Replacements in a nanobody designed against an HTH MarR-type protein

The target is an HTH MarR-type domain-containing protein from Actinomycetota.

Target sequence: MSQVDVDTSIGYALKRATSALRSAMDDCLRDLDITVSQYSSLELLAQKPGLSNAELARAVFVSRQATHQLLAGLTRDGLVEIEGAGRDQRLHVTTRGMERLGQASAAVASVEQVMIASLSTQEREVLHRNLVACAEALDGNQQS

Starting nanobody, numbered sequentially along the chain: EVQLVESGGGLVQAGGSLRLSCVASGIISSSKFMAWYRQPPGNERDWVATIYRDKSAYADSVKGRFTVSRDNAKNTLYLQMNSLEPEDTATYYCWDVNRNIWGQGTLVTVSS

Modelled complex:
Amino acid sequence: MSQVDVDTSIGYALKRATSALRSAMDDCLRDLDITVSQYSSLELLAQKPGLSNAELARAVFVSRQATHQLLAGLTRDGLVEIEGAGRDQRLHVTTRGMERLGQASAAVASVEQVMIASLSTQEREVLHRNLVACAEALDGNQQS
Amino acid sequence: EVQLVESGGGLVQAGGSLRLSCVASGIISSSKFMAWYRQPPGNERDWVATIYRDKSAYADSVKGRFTVSRDNAKNTLYLQMNSLEPEDTATYYCWDVNRNIWGQGTLVTVSS
């Protein structure tokens, strides 16, 4: 017995949209030699300098092991640097990292343009608000 | 080395049409994302249209009047502009989004 109709389920629609978004992001970033996770990490670090490894892992929704591998690559490529030692280590985007982020961010805007092309301005605002509300309803720190 | 060269701009009366071309020179593999932007005199560069595979997106100000398309065999991106208005006066640039390469622009002037 199925209690979910995949054709009308918001959850399945989100899964499908997320998959399509990820594929378009991969296409968009292919020639910039940067993954979606690397792009997201650079964006977050640029907006919130000094994040720890654990804070970054939570913000990009990946495991700590995946985050460690991600940071190793970013550091190896000279895009991120680590300050401090031990538990006081802080992550910062380098000048080269900021340049790469600028190129990637411009390209990612093209993904957004296509994804929302059929939506009116009001529909885009409602969609954004409702996606945030859905995420917050299921957030592990949610108190509703 | 990949370069983009726009052409097809010019002076046109309001209500008229133009077709812009953007030809890639040199060795190029197909880019999946390409776009048109425009810079009106004395203003910032504004987004016009984006093409991704068989999908396209348009700024609200040009929807229904402009059509972006491409011919990968000719390494050419097109912008068909119909029902032109004086507000469409700008230098039009093509952008290879994947490679982050811009053309040098082609001027479109729409007279009233």
């Amino acid at each position: 017995m199925s209690q979910v109709d995949v054709d009308t389920s918001i959850g399945y629609a989100l899964k499908r949209a997320t998959s399509a978004l990820r594929s378009a992001m991969d296409d968009c970033l292919r020639d910039l030699d940067i993954t979606v996770s690397q792009y997201s990490s650079l964006e977050l670090l640029a907006q919130k300098p000094g994040l720890s490894n654990a804070e970054l892992a939570r913000a990009v929704f990946v495991s700590r092991q995946a985050t460690h591998q991600l940071l190793a690559g970013l550091t190896r490529d000279g895009l991120v640097e680590i300050e401090g030692a031990g538990r006081d280590q802080r992550l910062h985007v380098t000048t080269r990292g900021m340049e790469r982020l600028g190129q990637a961010s411009a390209a990612v805007a093209s993904v957004e343009q296509v994804m929302i092309a059929s939506l009116s301005t009001q529909e885009r605002e409602v969609l954004h608000r409702n996606l945030v509300a859905c995420a917050e309803a299921l957030d592990g720190n949610q108190q509703s | 080395e990949v370069q983009l060269v726009e052409s097809g701009g010019g002076l046109v009366q309001a209500g008229g049409s133009l077709r812009l071309s953007c030809v890639a020179s040199g060795i190029i593999s197909s880019s999946k994302f390409m776009a048109w932007y425009r810079q009106p005199p004395g203003n910032e560069r504004d987004w016009v249209a984006t093409i991704y595979r068989d999908k396209s997106a348009y700024a609200d100000s040009v929807k229904g009047r402009f059509t972006v398309s491409r011919d990968n065999a000719k390494n050419t991106l097109y912008l068909q502009m119909n029902s032109l208005e004086p507000e469409d006066t700008a230098t039009y640039y093509c952008w290879d989004v994947n490679r982050n390469i811009w053309g040098q622009g082609t001027l479109v002037t729409v007279s009233s």

All structures and changes in binding described here are computational predictions, not experimental observations.

Step 1. With T50Y/S56W/V97I in the nanobody, predicted affinity rises. In CDR2, T50 hydrogen-bonds to target Q113 and touches V114, whereas the larger Y50 lies against target A109, S110 and Q113. W56, like the serine before it, only grazes the target. In CDR3, I97 keeps contact with target A107, trades S110 for Q103 and A106, and adds a backbone hydrogen bond to Q103. Nanobody K32 also gains a salt bridge to target D31, while W47 and N98 lose hydrogen bonds. The contributions cannot be separated here, and all three replacements enter the baseline.

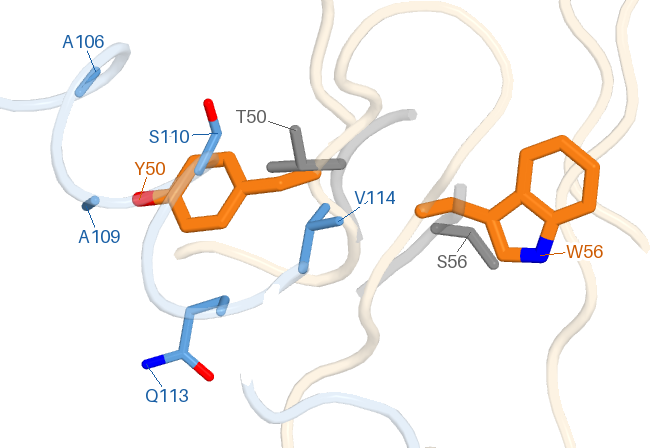
T50Y/S56W near target A109, S110, Q113 and V114, with the old binder overlaid on the new pose, old side chains gray, new ones orange and target residues blue. Only one of the repeated predictions is pictured each time, with dashes for its possible hydrogen bonds; a bond that most other predictions lack is treated as absent in the text.

Step 2. The reversion Y50T makes predicted binding much weaker. Threonine touches only target V114, giving up the A109, S110 and Q113 patch, and nanobody K32 loses its bridge to target D31. Tyrosine therefore matters in this background, probably because its ring covers more of the helix. Y50 stays.

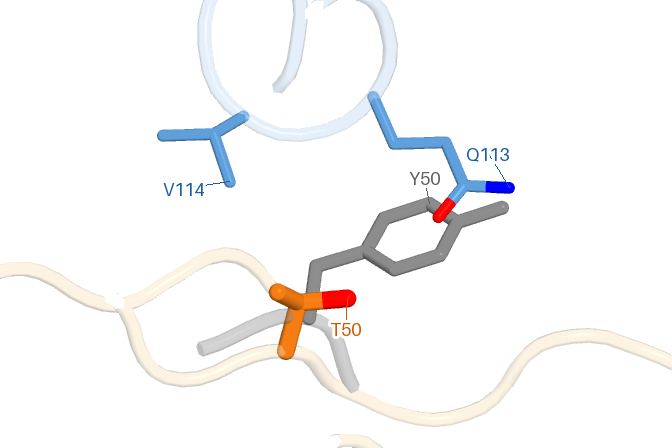
Y50T beside target Q113 and V114, with the old binder overlaid on the new pose.

Step 3. F33N, in CDR1, is predicted to be beneficial. Phenylalanine rests on target C28 and A107; asparagine gives up C28, keeps A107 and hydrogen-bonds to S110. A small amide that pairs with the serine appears to suit this spot better than a nonpolar ring. N33 joins the baseline.

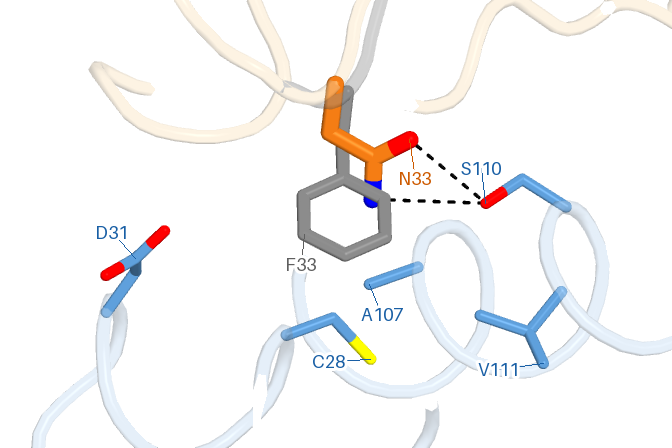
F33N among target C28, A107 and S110.

Step 4. Y50Q/Y52Q/N100F is far less likely to bind, by the model, and is discarded. In the baseline, Y52 in CDR2 contacts target A24 and V111 and hydrogen-bonds to D27, while N100 in CDR3 touches target Q103. The variant cannot be placed reliably, so its contacts are unknown. Removing both interface rings is a plausible cause, but no replacement is isolated.

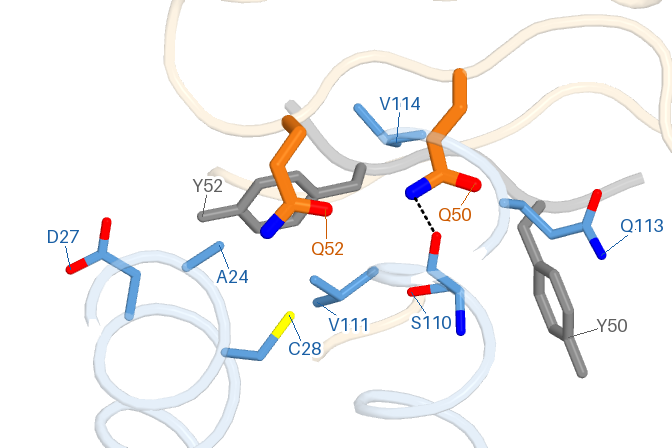
Y50Q/Y52Q near target A24, D27, S110 and Q113.

Step 5. Predicted affinity falls sharply with Y50F/Y52E/R53K. F50 keeps the tyrosine's contacts, and K53 keeps the arginine's salt bridge to target D27. E52, however, loses target A24, V111 and D27 and only brushes S110 and V114, while nanobody K32 loses its bridge to D27. A carboxylate may be poorly suited to a nonpolar patch beside an aspartate. The baseline is unchanged.

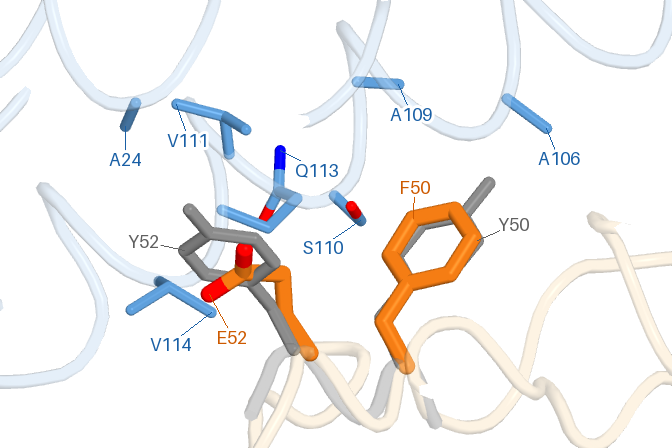
Y50F/Y52E near target A24, S110, V111 and Q113.

Step 6. Y50V is predicted to impair binding. Valine retains target S110 but no longer reaches A109 or Q113, and new contacts from nanobody Y52 and N98 do not compensate. As with threonine, a short side chain seems to cover too little surface, so tyrosine is retained.

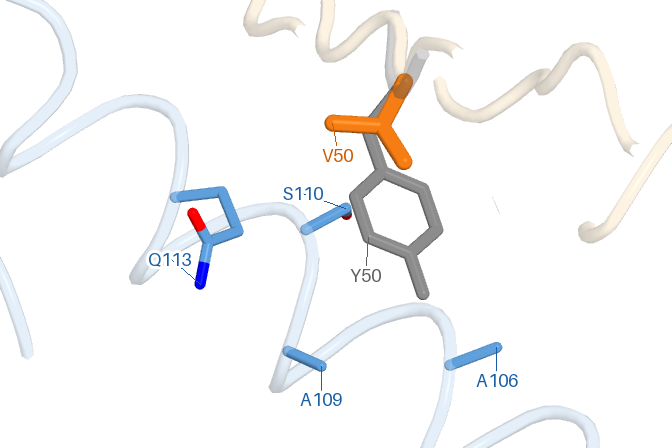
Y50V facing target A109, S110 and Q113.

Step 7. Y52L is predicted to be neutral and is not adopted. Leucine keeps target V111 and adds V114, but loses A24 and the hydrogen bond to D27; nanobody K32 also loses its bridge to D27. Nonpolar contact with the two valines may offset these losses.

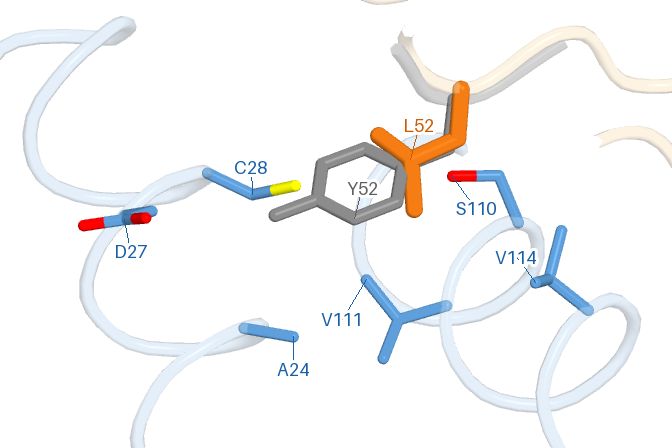
Y52L near target D27, V111 and V114.

Step 8. Y50F leaves predicted affinity about the same, and Y50 remains. Phenylalanine covers target A109, S110 and Q113 just as tyrosine does, suggesting that the ring matters more than the hydroxyl. The loss in step 5 thus probably arises from E52, K53 or both.

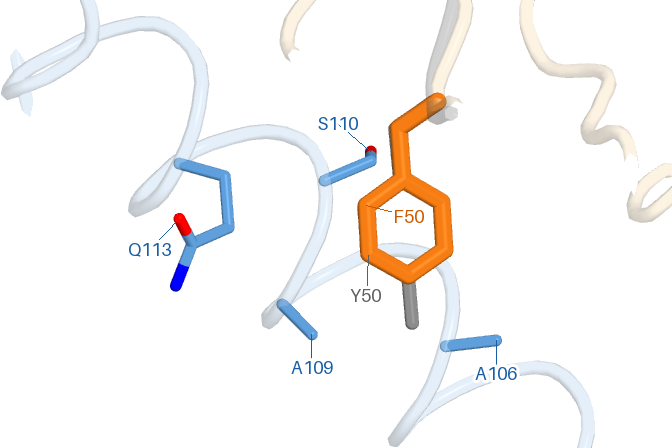
Y50F against target A109, S110 and Q113.

Step 9. K32R/R53H/K55V is predicted to be strongly deleterious and is dropped. K32 in CDR1 bridges both target D27 and D31, but arginine keeps only D31. H53 offers D27 a hydrogen bond in place of a salt bridge, and Y52 loses its own bond to that residue. V55 touches target V114 as lysine does. The loss of charge pairing at D27 is a likely explanation, although no single replacement can be blamed.

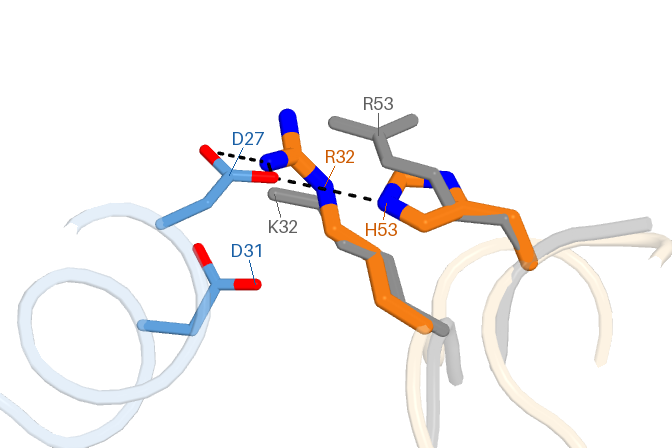
K32R/R53H beside target D27 and D31.

Step 10. With N33E/Y50I/I97R, predicted binding is far weaker. No dependable pose emerges, so the new contacts cannot be read. The replacements remove the amide paired with target S110 and the ring at position 50, and put a charge where isoleucine meets target Q103, A106 and A107. Any of these could contribute, and none is kept.

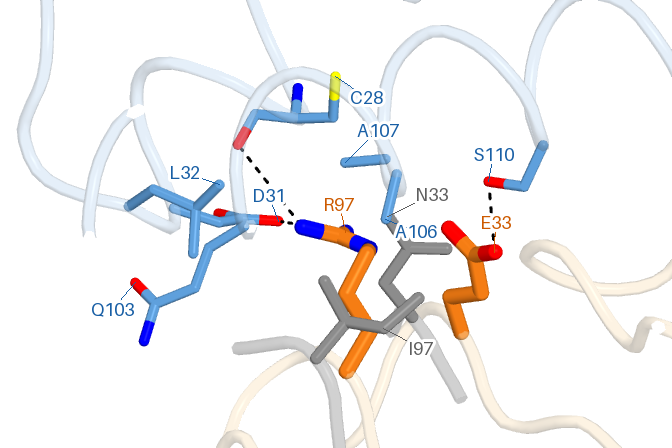
N33E/I97R near target Q103, A106, A107 and S110.

Step 11. W95S, in CDR3, lowers predicted affinity. Tryptophan lies on target Q103 and A106, whereas serine makes no lasting contact, and nanobody I97 loses its backbone hydrogen bond to Q103. The indole probably supplies contact area and helps position the loop. Added contacts from CDR1 do not make up the difference, and W95 stays.

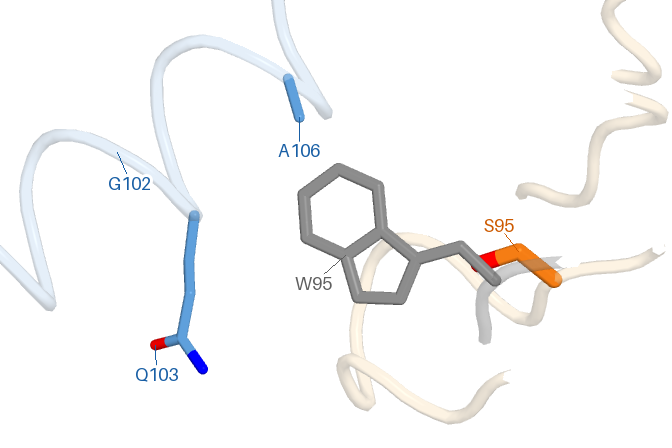
W95S facing target G102, Q103 and A106.

Step 12. Y52H/R53S/A57S is predicted to impair binding severely and is set aside. H52 touches target C28 instead of A24, V111 and D27, and S53 loses steady contact with the target. S57 keeps the alanine's contacts with target Q113 and V114, while nanobody N33 loses its hydrogen bond to S110. Weakened pairing with D27 is again a plausible cause, though not an isolated one.

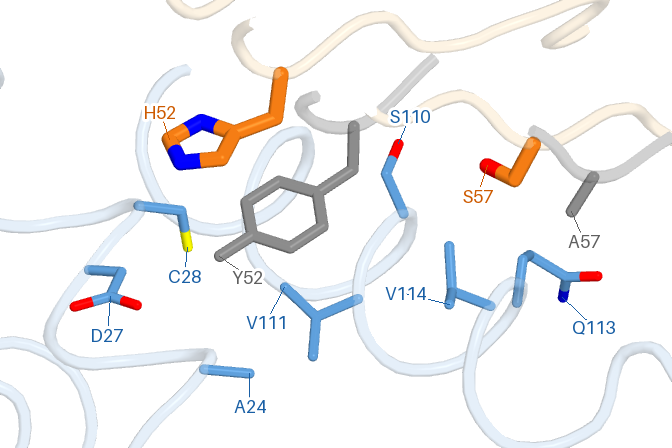
Y52H/A57S near target D27, C28, Q113 and V114.

Step 13. With N98V, in CDR3, predicted binding is stronger. The backbone hydrogen bond to target Q103 persists, and valine adds contact with target D31. Its compact nonpolar side chain may fit against the carbon portion of the aspartate. V98 is carried into the baseline.

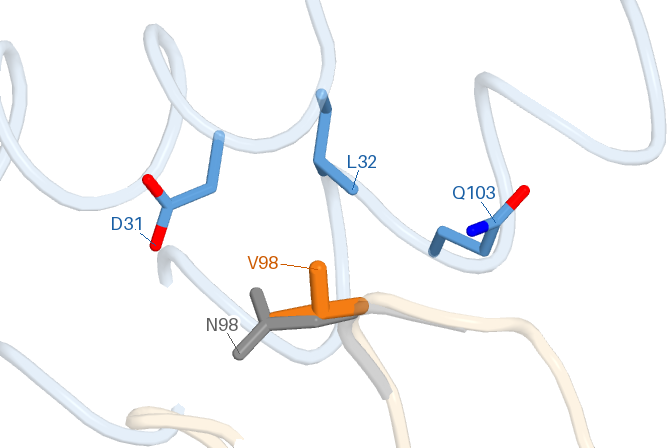
N98V near target D31, L32 and Q103.

Step 14. Y52I makes the nanobody much less likely to bind, by the model. The tyrosine's contacts with target A24, V111 and D27 have no reliable pose to be compared with. Since leucine is tolerated in the earlier baseline, nonpolar character alone seems insufficient, and isoleucine's branch next to the backbone may fit poorly. Y52 is retained.

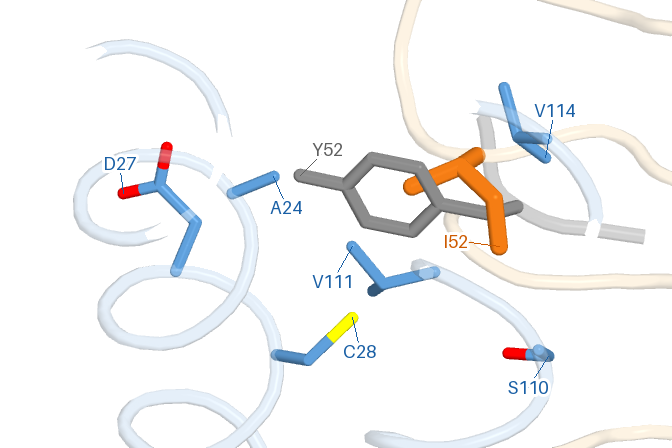
Y52I near target A24, D27, V111 and V114.

Step 15. K55R, in CDR2, has no appreciable effect on predicted binding and is not taken up. Both side chains rest on target V114, presumably through their carbon segments, so the type of charged tip appears to matter little.

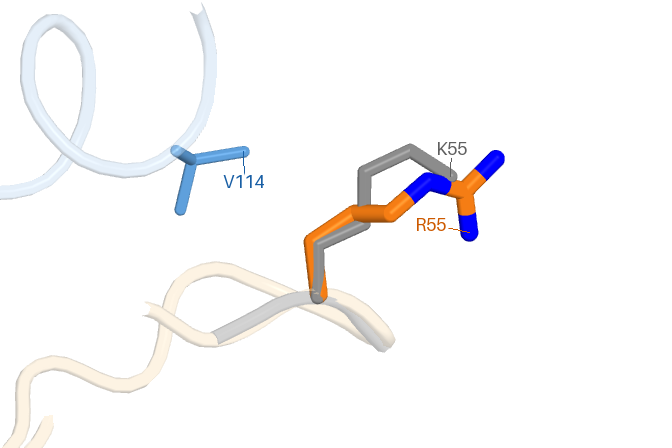
K55R beside target V114.

Step 16. Predicted affinity falls with A57T, in CDR2. Threonine touches the same target residues as alanine, Q113 and V114, so the contacts do not explain the loss. Space may be limited here, and alanine stays.

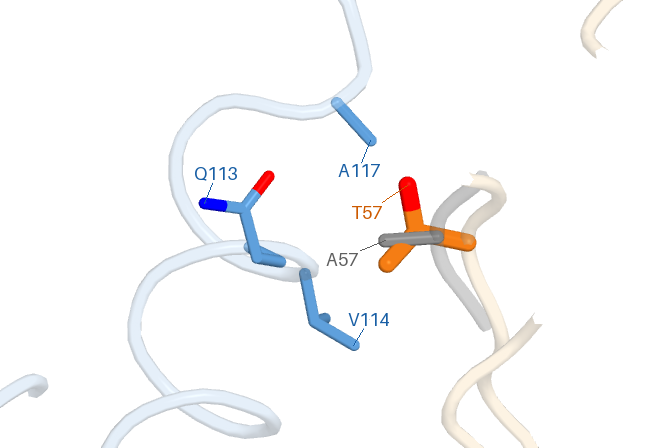
A57T near target Q113, V114 and A117.

Step 17. V98Y is predicted to be deleterious. Tyrosine preserves the contact with target D31 and the backbone bond to Q103, and nanobody Y52 gains contact with target C28. These contacts offer no clear reason for the decline, though the ring may be too bulky. V98 remains.

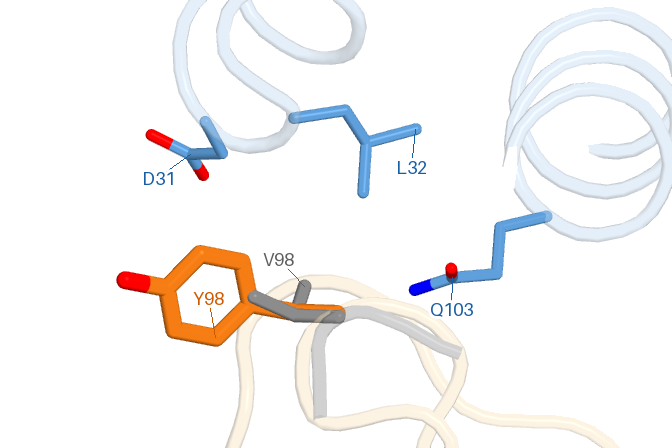
V98Y near target D31, L32 and Q103.

Step 18. Y50F, now alongside V98, is again predicted to be neutral. The ring still covers target A109, S110 and Q113, consistent with a dispensable hydroxyl. The baseline keeps tyrosine.

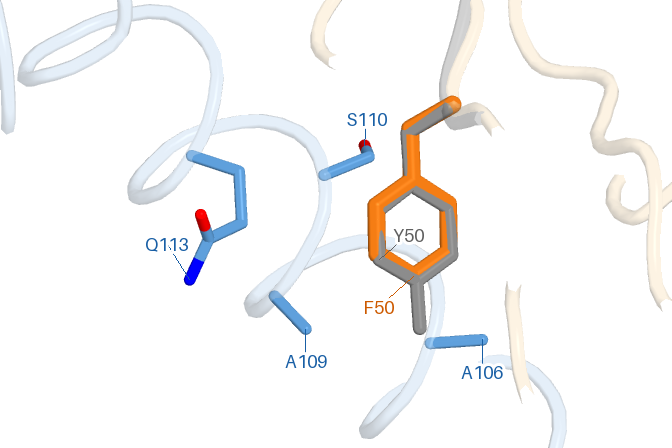
Y50F beside target A109, S110 and Q113.

The best design is the baseline set in step 13, carrying F33N/T50Y/S56W/V97I/N98V. Its predicted binding is much stronger than that of the starting nanobody, and its interface is modelled with confidence.

Final nanobody: EVQLVESGGGLVQAGGSLRLSCVASGIISSSKNMAWYRQPPGNERDWVAYIYRDKWAYADSVKGRFTVSRDNAKNTLYLQMNSLEPEDTATYYCWDIVRNIWGQGTLVTVSS

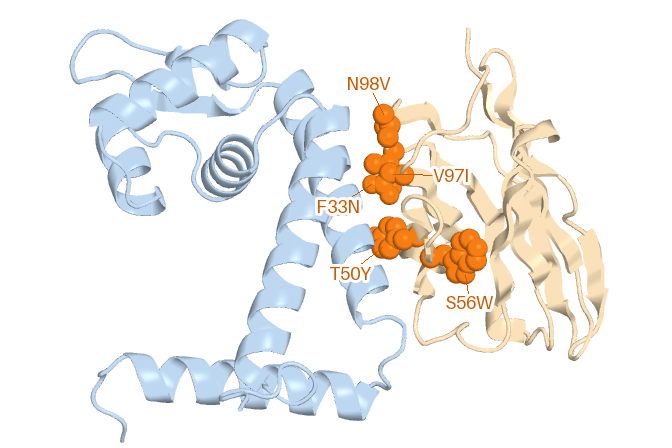
The final complex, with the target pale blue, the nanobody pale orange and side chains that differ from the start shown as orange spheres.

The predictions favor a binder that covers the target's helical surface from Q103 to V114 while pairing with its acidic D27 and D31. On the helical surface, they favor an aromatic ring at nanobody position 50, either tyrosine or phenylalanine, over target A109, S110 and Q113. They also favor asparagine at 33 beside target S110, tryptophan at 95 over target Q103 and A106, a small alanine at 57 and a compact valine at 98. Position 52 suits tyrosine or leucine against target V111, and position 55 accepts lysine or arginine.

Nanobody K32 and R53 supply the salt bridges to the acidic patch, although the evidence for keeping them comes only from combined replacements. I97 adds contact with target Q103 and A106, but neither it nor the peripheral W56 is tested alone. The framework contacts of W47, D60 and K63, with target Q113, R124 and A117 respectively, are untested.

The predictions disfavor short side chains at nanobody positions 50 and 95, isoleucine at 52, threonine at 57, tyrosine at 98, and combinations that strip away both salt bridges and hydrogen bonds around target D27.